Interviewer: What surface does this nanobody cover on its target, a DUF1579 domain-containing protein from Bacillota? Here are the sequences, numbered sequentially rather than by an antibody scheme.

Target: MNEKALTAWLGQWEIERKDSNGKIIEVARLRPNHITDVGLNMFRDFLLGNISDGEIKYVVLGNSATVPADSDALLGAEQFRKQVTFQAADQATTGKLYTELYIADTEANGFKTEEIGWFAGASATGTANSGIMIARVLYSRQKTNLESWTIRRTDTIARG

Starting nanobody: DVQLVESGGGVVQPGGSLRLSCVASGYTFSDYYMGWYRQAPGKEREKVAHILSSSLIGYADSAKGRFTISRDESKNTVYLQMNSLRPEDTAAYYCRAGNRNTGRDYWGQGTLVTVSS

Here is the predicted structure of the unmutated complex.
């Protein structure tokens, strides 16, 4: 039985916490997760020519611990967003890309992070809840001004 | 402290090529995003290209297909090969080193590129 190759878009998260000297306190590596329904539809609409901008632009933190669902279109309770610090194709691996966000010690304090979202598309701006949320994951941690965070995500679009 | 020295700017005709170099001192490449930015008169500084490793490279839309960023760790140098230059590429070009662990940025003094017809 011959199956057609399946496209799988999987993301892997890594959160690195550092003290004021840049020393690593913790590295949290989260399990791979699938893309949201709205993220998949963004890719479909790109292929149809209905949109031209699918760029991942913002990392967003929120304080809702509601279990992620594929049908999620927003974080449960957005508290902070910042434009990604670095993104690039992985030139050594077909269909792989890398996204990184640095959050300074002075940023994203004053709330407990329970969730992280990755927002894309032309509608993604600095405005809360804007953009297409391609992925949402739970991560529970109270950030303080004694630490900075680097949030990394590797996305692979591969034959299934 | 990180110090960055750009070179390779100049005046070229449309369709010409230039290779910019940025020699860095005082750091290890693996800790830094390296990049090229440019600023034309009256415009905001914009990213042209950036590199974290030999495989993690990104380009602005205006640079794709024409410019190539690369690095040589043995020489502590980042390059920007610019081909098919257009008058719109006229700008001061700046090398940037962004510390991925602290968020601190370092900038070179810039090198001027003029594309004149």
């Amino acid at each position: 039985m011959n199956e057609k190759a399946l496209t799988a878009w999987l993301g892997q998260w890594e959160i690195e916490r550092k003290d004021s000297n840049g020393k690593i306190i913790e590295v949290a590596r989260l399990r791979p997760n699938h893309i949201t329904d709205v993220g998949l539809n963004m890719f479909r609409d790109f292929l149809l020519g209905n949109i031209s901008d699918g760029e991942i632009k913002y990392v967003v933190l929120g304080n809702s611990a509601t279990v992620p669902a594929d049908s999620d279109a927003l974080l449960g309770a957005e508290q902070f967003r910042k434009q990604v610090t670095f993104q690039a194709a992985d030139q050594a691996t077909t269909g792989k890309l890398y996204t990184e966000l640095y959050i300074a010690d002075t940023e994203a304090n004053g709330f407990k992070t329970e969730e992280i979202g990755w927002f894309a598309g032309a509608s993604a701006t600095g405005t809360a809840n804007s953009g297409i949320m391609i992925a949402r994951v739970l991560y529970s941690r109270q950030k303080t001004n004694l630490e900075s965070w680097t949030i990394r995500r590797t996305d692979t679009i591969a034959r299934g | 402290d990180v110090q960055l020295v750009e070179s390779g700017g100049g005046v070229v005709q449309p369709g010409g090529s230039l290779r910019l170099s940025c020699v860095a001192s005082g750091y290890t490449f693996s800790d830094y995003y390296m990049g090229w930015y440019r600023q034309a008169p009256g415009k905001e500084r914009e990213k042209v290209a950036h590199i974290l490793s030999s495989s993690l490279i990104g380009y602005a839309d205006s640079a794709k297909g024409r410019f190539t960023i690369s690095r040589d760790e043995s020489k502590n140098t980042v390059y920007l090969q610019m081909n098919s230059l257009r008058p719109e590429d006229t700008a001061a070009y700046y090398c940037r080193a962004g510390n991925r662990n602290t968020g601190r940025d370092y900038w070179g003094q810039g090198t001027l590129v003029t594309v004149s017809s």

Designer: Mostly strands and adjoining loops, where the target's aromatic F86 and Y98 lie among acidic D90 and E100. All structures and outcomes here are computed, not measured.

Interviewer: Is H50L/L52V/S55N predicted to bind better, worse or the same as the starting design, our first parent?

Designer: Far worse, with no reliable pose. In the parent's CDR2, H50 and L52 rest on target F86, while H50 hydrogen-bonds to the target's Q87 backbone and S55 to its D90. Leucine cannot replace histidine's bond and valine has less reach, so either may contribute.

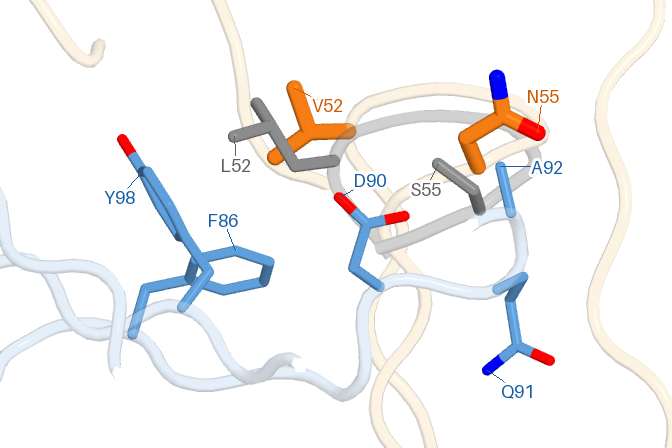
Binder mutations S55N and L52V near target F86, D90 and Q91, with old side chains gray, new ones orange and target residues blue. Throughout, dashed lines are the polar contacts of just the one model drawn; the text counts only contacts that most of the models share.

Interviewer: With I51E/S55R/N101S, does the modelled hold change?

Designer: Not really, so the parent stays. Binder R55 forms a salt bridge with target D90 but approaches the target's positive K96, perhaps offsetting the gain. Binder position 51 still only grazes target F86, and S101 keeps the contact with target K18 while adding a backbone bond to target Y102.

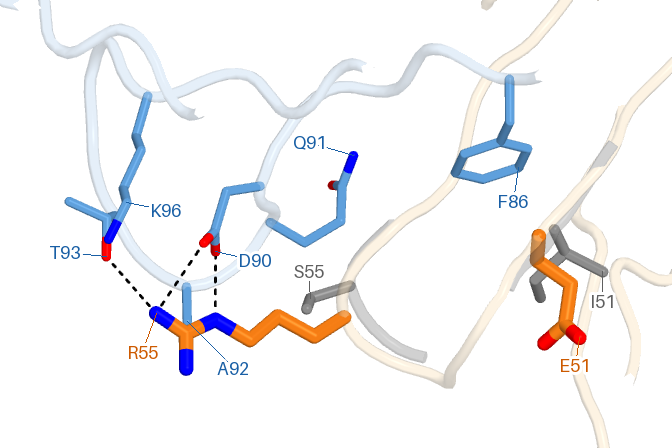
S55R and I51E near target F86, D90 and K96.

Interviewer: Does Y33L/I57F/R100Y tighten or loosen the modelled complex?

Designer: It loosens it greatly, leaving no convincing pose. The parent's Y33, in CDR1, lies against target T85 and F86 and hydrogen-bonds to target E100, which also pairs with R100 in CDR3. Losing both partners for that acid is plausibly costly.

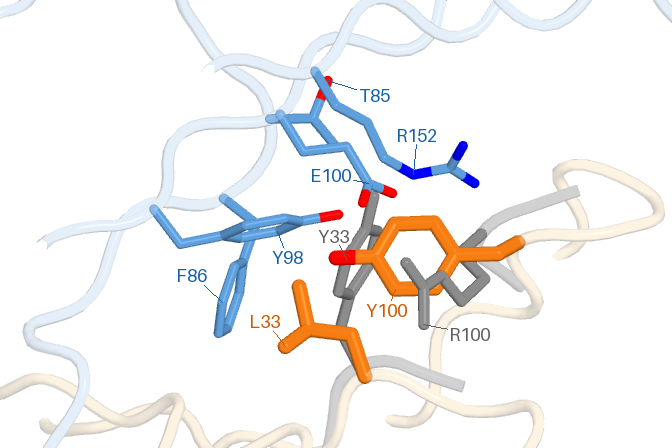
R100Y and Y33L laid onto the parent's pose, near target F86, Y98 and E100.

Interviewer: Does L52T/I57V/R100G improve predicted affinity?

Designer: No, it is much poorer, and the placement is uncertain. Glycine cannot supply binder R100's salt bridge or its hydrogen bond to target Y98, and threonine offers target F86 less hydrophobic surface.

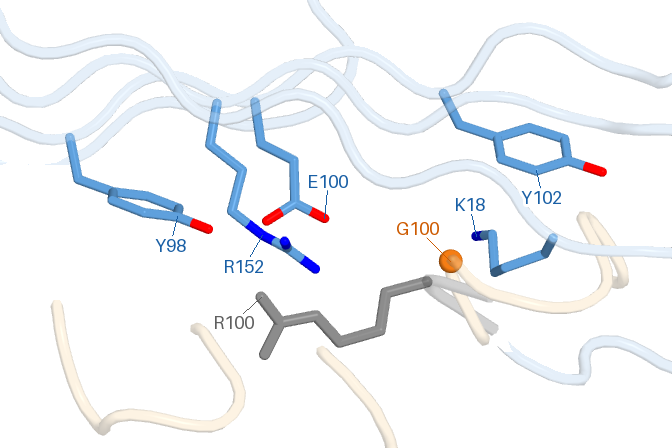
R100G laid onto the parent's pose, near target Y98, E100 and R152.

Interviewer: What is the net predicted effect of Y33F/I57L/T102I?

Designer: A large loss, without a dependable pose. Phenylalanine lacks the hydroxyl that bonds to target E100. Binder I57 bonds to target A89 through its backbone and binder T102 hardly touches the target, so their contacts explain little.

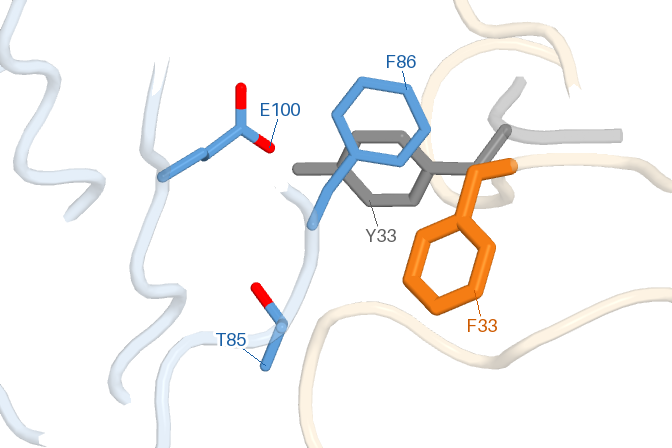
Y33F near target T85, F86 and E100.

Interviewer: How does Y33R/S55R/L56F compare with the parent?

Designer: It is predicted to bind worse. Binder R33 still meets target F86 but loses T85 and E100, while binder F56 keeps leucine's partners, target F86, D90 and Y98. S55R appeared in a neutral step, so I suspect position 33, though it isn't isolated.

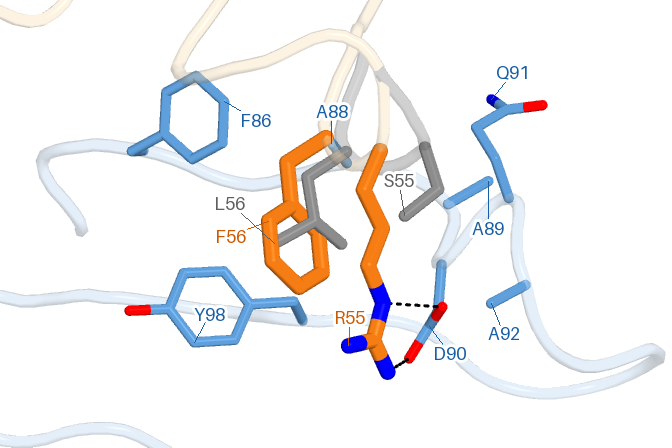
S55R and L56F near target F86, D90 and Y98.

Interviewer: Does the binder hold on differently with L52V/I57S/G58E?

Designer: Yes, the model loses hold badly and settles on no clear pose. Valine may cover target F86 less well, and glutamate may crowd the spot where binder G58 skims target A88.

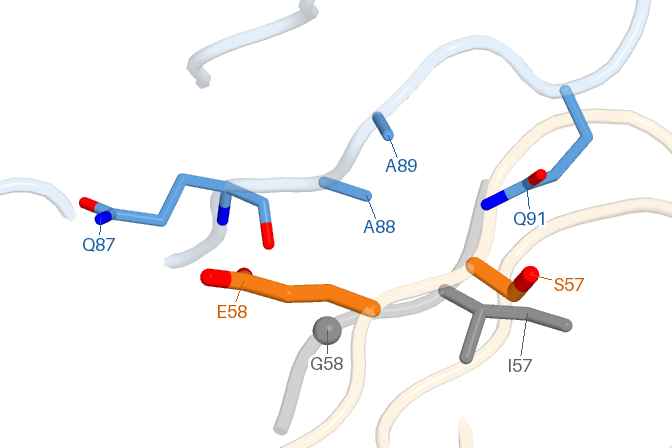
I57S and G58E near target Q87, A88 and A89.

Interviewer: Does L56Y/N101K/T102K tighten or loosen the prediction?

Designer: It loosens it sharply, with no trustworthy pose. Tyrosine may fit poorly where binder L56 nestles against target F86, D90 and Y98. Binder N101 touches target K18, so a lysine there could be repelled.

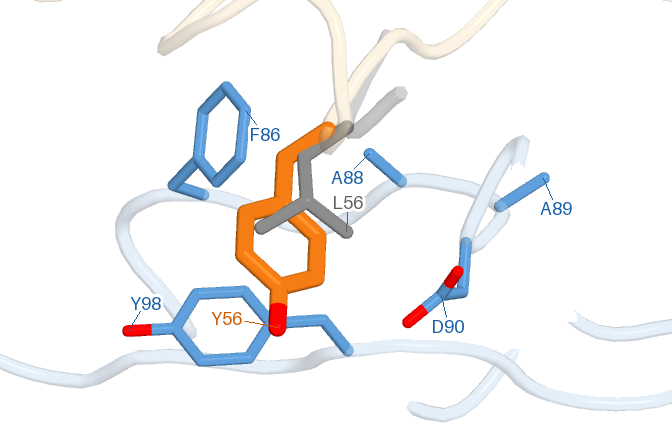
L56Y near target F86, D90 and Y98.

Interviewer: Does Y33R/I51T/S55V give better predicted affinity?

Designer: No, poorer. Binder R33 reaches target T85 and F86 but again misses E100. Binder V55 keeps the backbone bond to target Q91 and touches A92, but has no hydroxyl for D90. Those lost acid contacts may explain the drop.

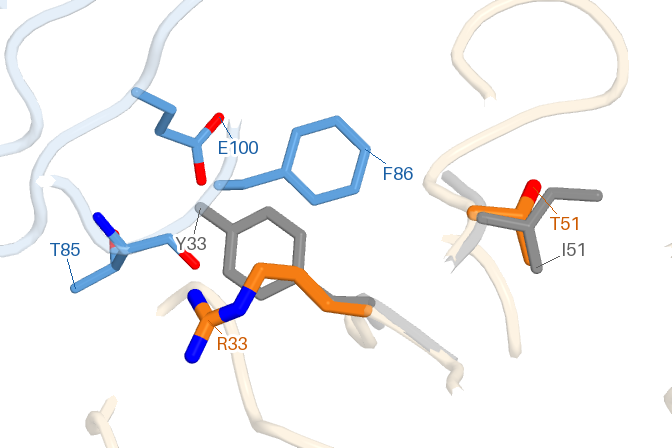
Y33R and I51T near target T85, F86 and E100.

Interviewer: What is the net effect of I51F/L52I/G98F?

Designer: A predicted gain, and this becomes the parent. Binder F98 lies against target F86 and Y102, where glycine made no lasting contact. Binder I52 touches target Y98 as well as F86, while F51 has no stable target partner. The added hydrophobic packing probably outweighs the losses, including binder S55's bond to target D90, but no single mutation can be credited.

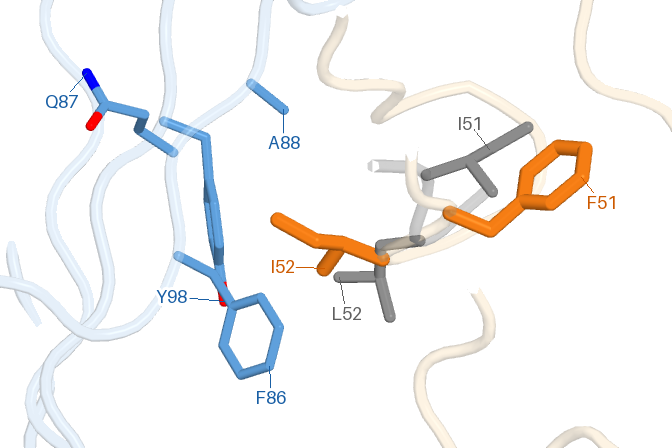
L52I and I51F near target F86 and Y98.

Interviewer: Is Y33D/R100K/G103L better, worse or the same as this new parent?

Designer: Far worse in the prediction, with no secure pose. Aspartate removes binder Y33's ring from target F86 and brings negative charge toward target E100. The lysine stays positive, so any repulsion from nearby target R152 would remain.

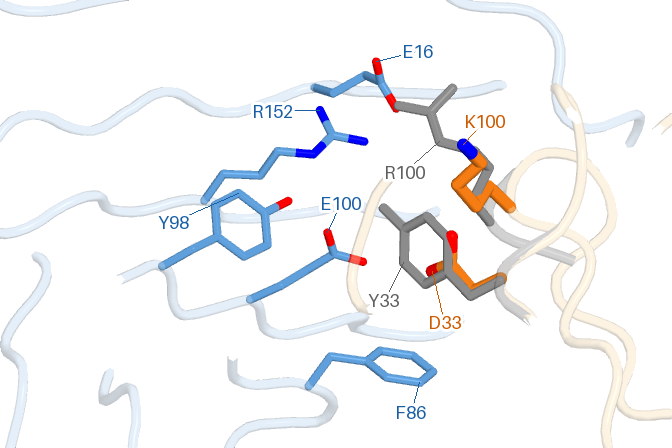
Y33D and R100K laid onto the parent's pose, near target F86, E100 and R152.

Interviewer: Does Y33F/S55L/I57S change the modelled hold?

Designer: Yes, it weakens greatly and the pose is unresolved. The hydroxyl for target E100 goes again, and serine is probably too small to lean on target Q91 as binder I57 now does.

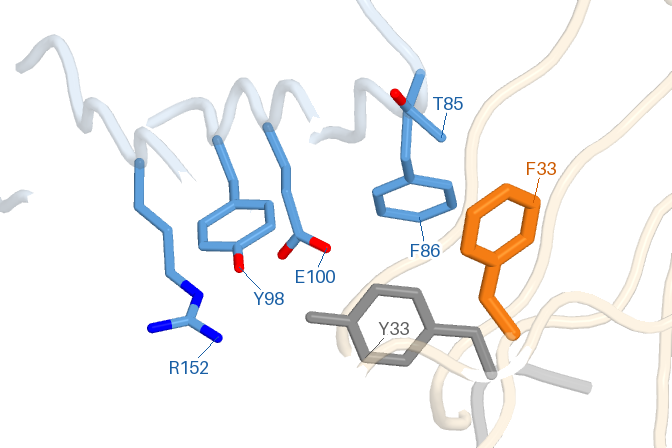
Y33F near target F86, Y98 and E100.

Interviewer: Does I52F/L56Y/T102K tighten or loosen the computed complex?

Designer: It loosens it severely, giving no credible pose. Binder I52 and L56 both touch target Y98, so rings at both positions may overcrowd it. L56Y and T102K only appear together, so their effects cannot be separated.

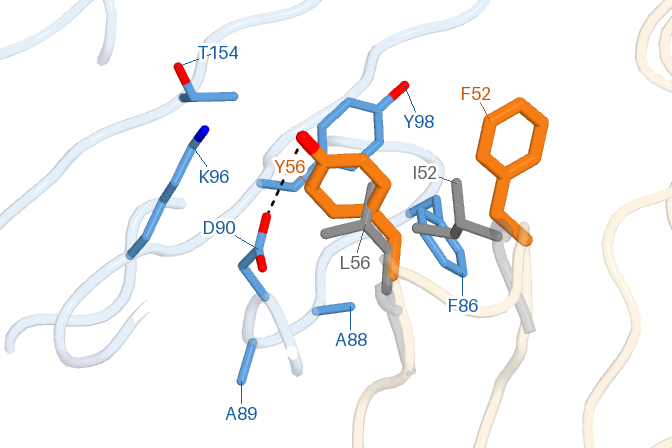
L56Y and I52F near target F86, D90 and Y98.

Interviewer: Does Y33F/R96K/G103D raise predicted affinity?

Designer: No, it falls steeply, and no pose is convincing. Binder R96 and G103 only brush the target, which points toward Y33's lost hydroxyl. Yet the R33 variants kept a pose without bonding to target E100, so that bond is unlikely to explain everything.

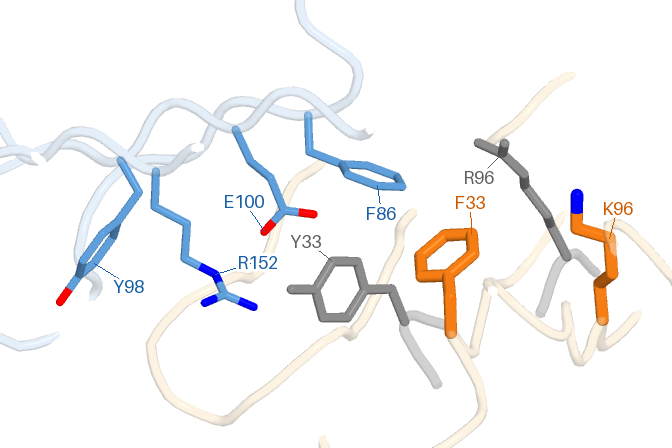
Y33F and R96K near target F86 and E100.

Interviewer: What net effect does S53D/S54D/N99D have?

Designer: A gain in predicted binding, so it becomes the parent. The contacts don't readily explain it: binder D54 grazes target Q91, and D53 and D99 make no lasting contact. Elsewhere, binder Y33 gains packing and a hydrogen bond with target T85, and L56 regains target F86, while I52 leaves target Y98 and F98 leaves target F86. The aspartates may act indirectly, through loop shape or overall charge.

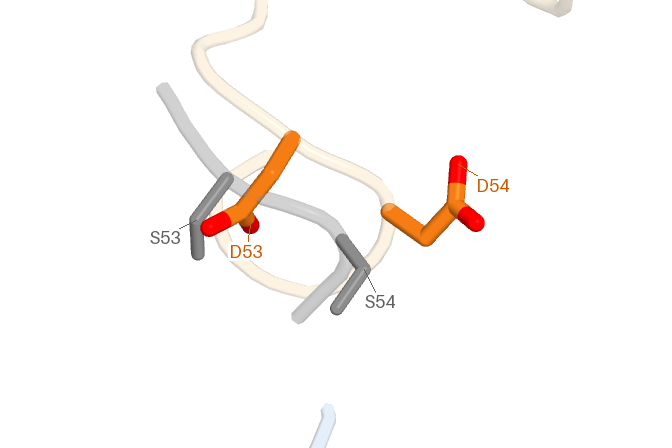
S54D and S53D, with no target residue close enough to be drawn.

Interviewer: Is I57M/R100L/G103F predicted to be better, worse or the same?

Designer: Far worse, with no reliable placement. In this parent, binder R100 forms a salt bridge with target E100, which leucine cannot do. Methionine may also disturb binder I57's fit against target Q91, and phenylalanine adds bulk beside target Y102.

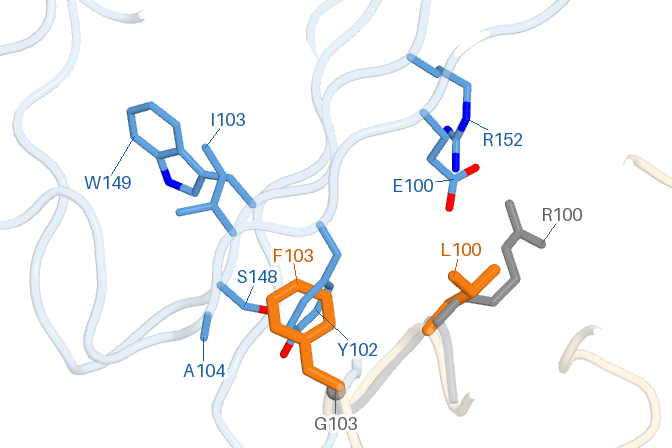
R100L and G103F laid onto the parent's pose, near target E100, Y102 and R152.

Interviewer: Which design comes out best overall?

Designer: The one carrying I51F/L52I/G98F and S53D/S54D/N99D. It is predicted to bind far better than the start, with moderate confidence in its interface.

Its sequence is: DVQLVESGGGVVQPGGSLRLSCVASGYTFSDYYMGWYRQAPGKEREKVAHFIDDSLIGYADSAKGRFTISRDESKNTVYLQMNSLRPEDTAAYYCRAFDRNTGRDYWGQGTLVTVSS

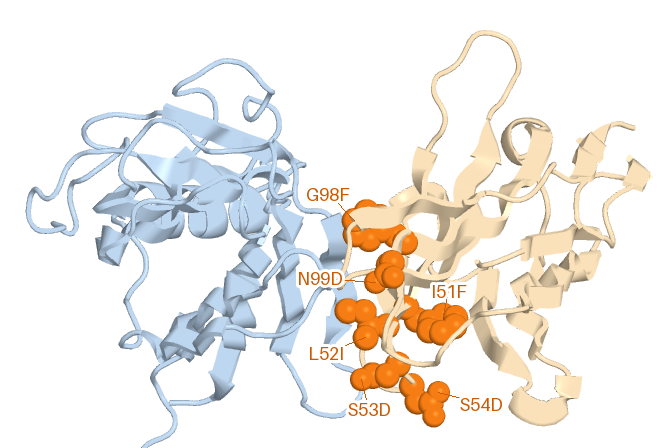
The whole final complex, with the target pale blue, the binder pale orange and side chains that differ from the start as orange spheres.

Interviewer: So what does this target want from a binder?

Designer: The predictions favor hydrophobic cover around target F86, with polar partners beside it. On the binder, that means tyrosine at 33 to pack there and bond to target T85 and E100, histidine at 50 to reach the target's Q87 backbone, and isoleucine at 52 and leucine at 56 against target F86. They also favor isoleucine at binder 57 against target Q91, phenylalanine at 98 against target Y102, and arginine at 100 paired with target E100. Binder 55 bonds to target Q91 through its backbone and appears to tolerate serine or arginine, while aspartates suit the peripheral positions 53, 54 and 99 as a group.

Avoid replacing binder Y33, I57 or R100, shrinking position 52, or putting rings at 52 or 56. Every variant that did so fares worse in the predictions, though the mutations always come in groups, so each position's role remains an inference.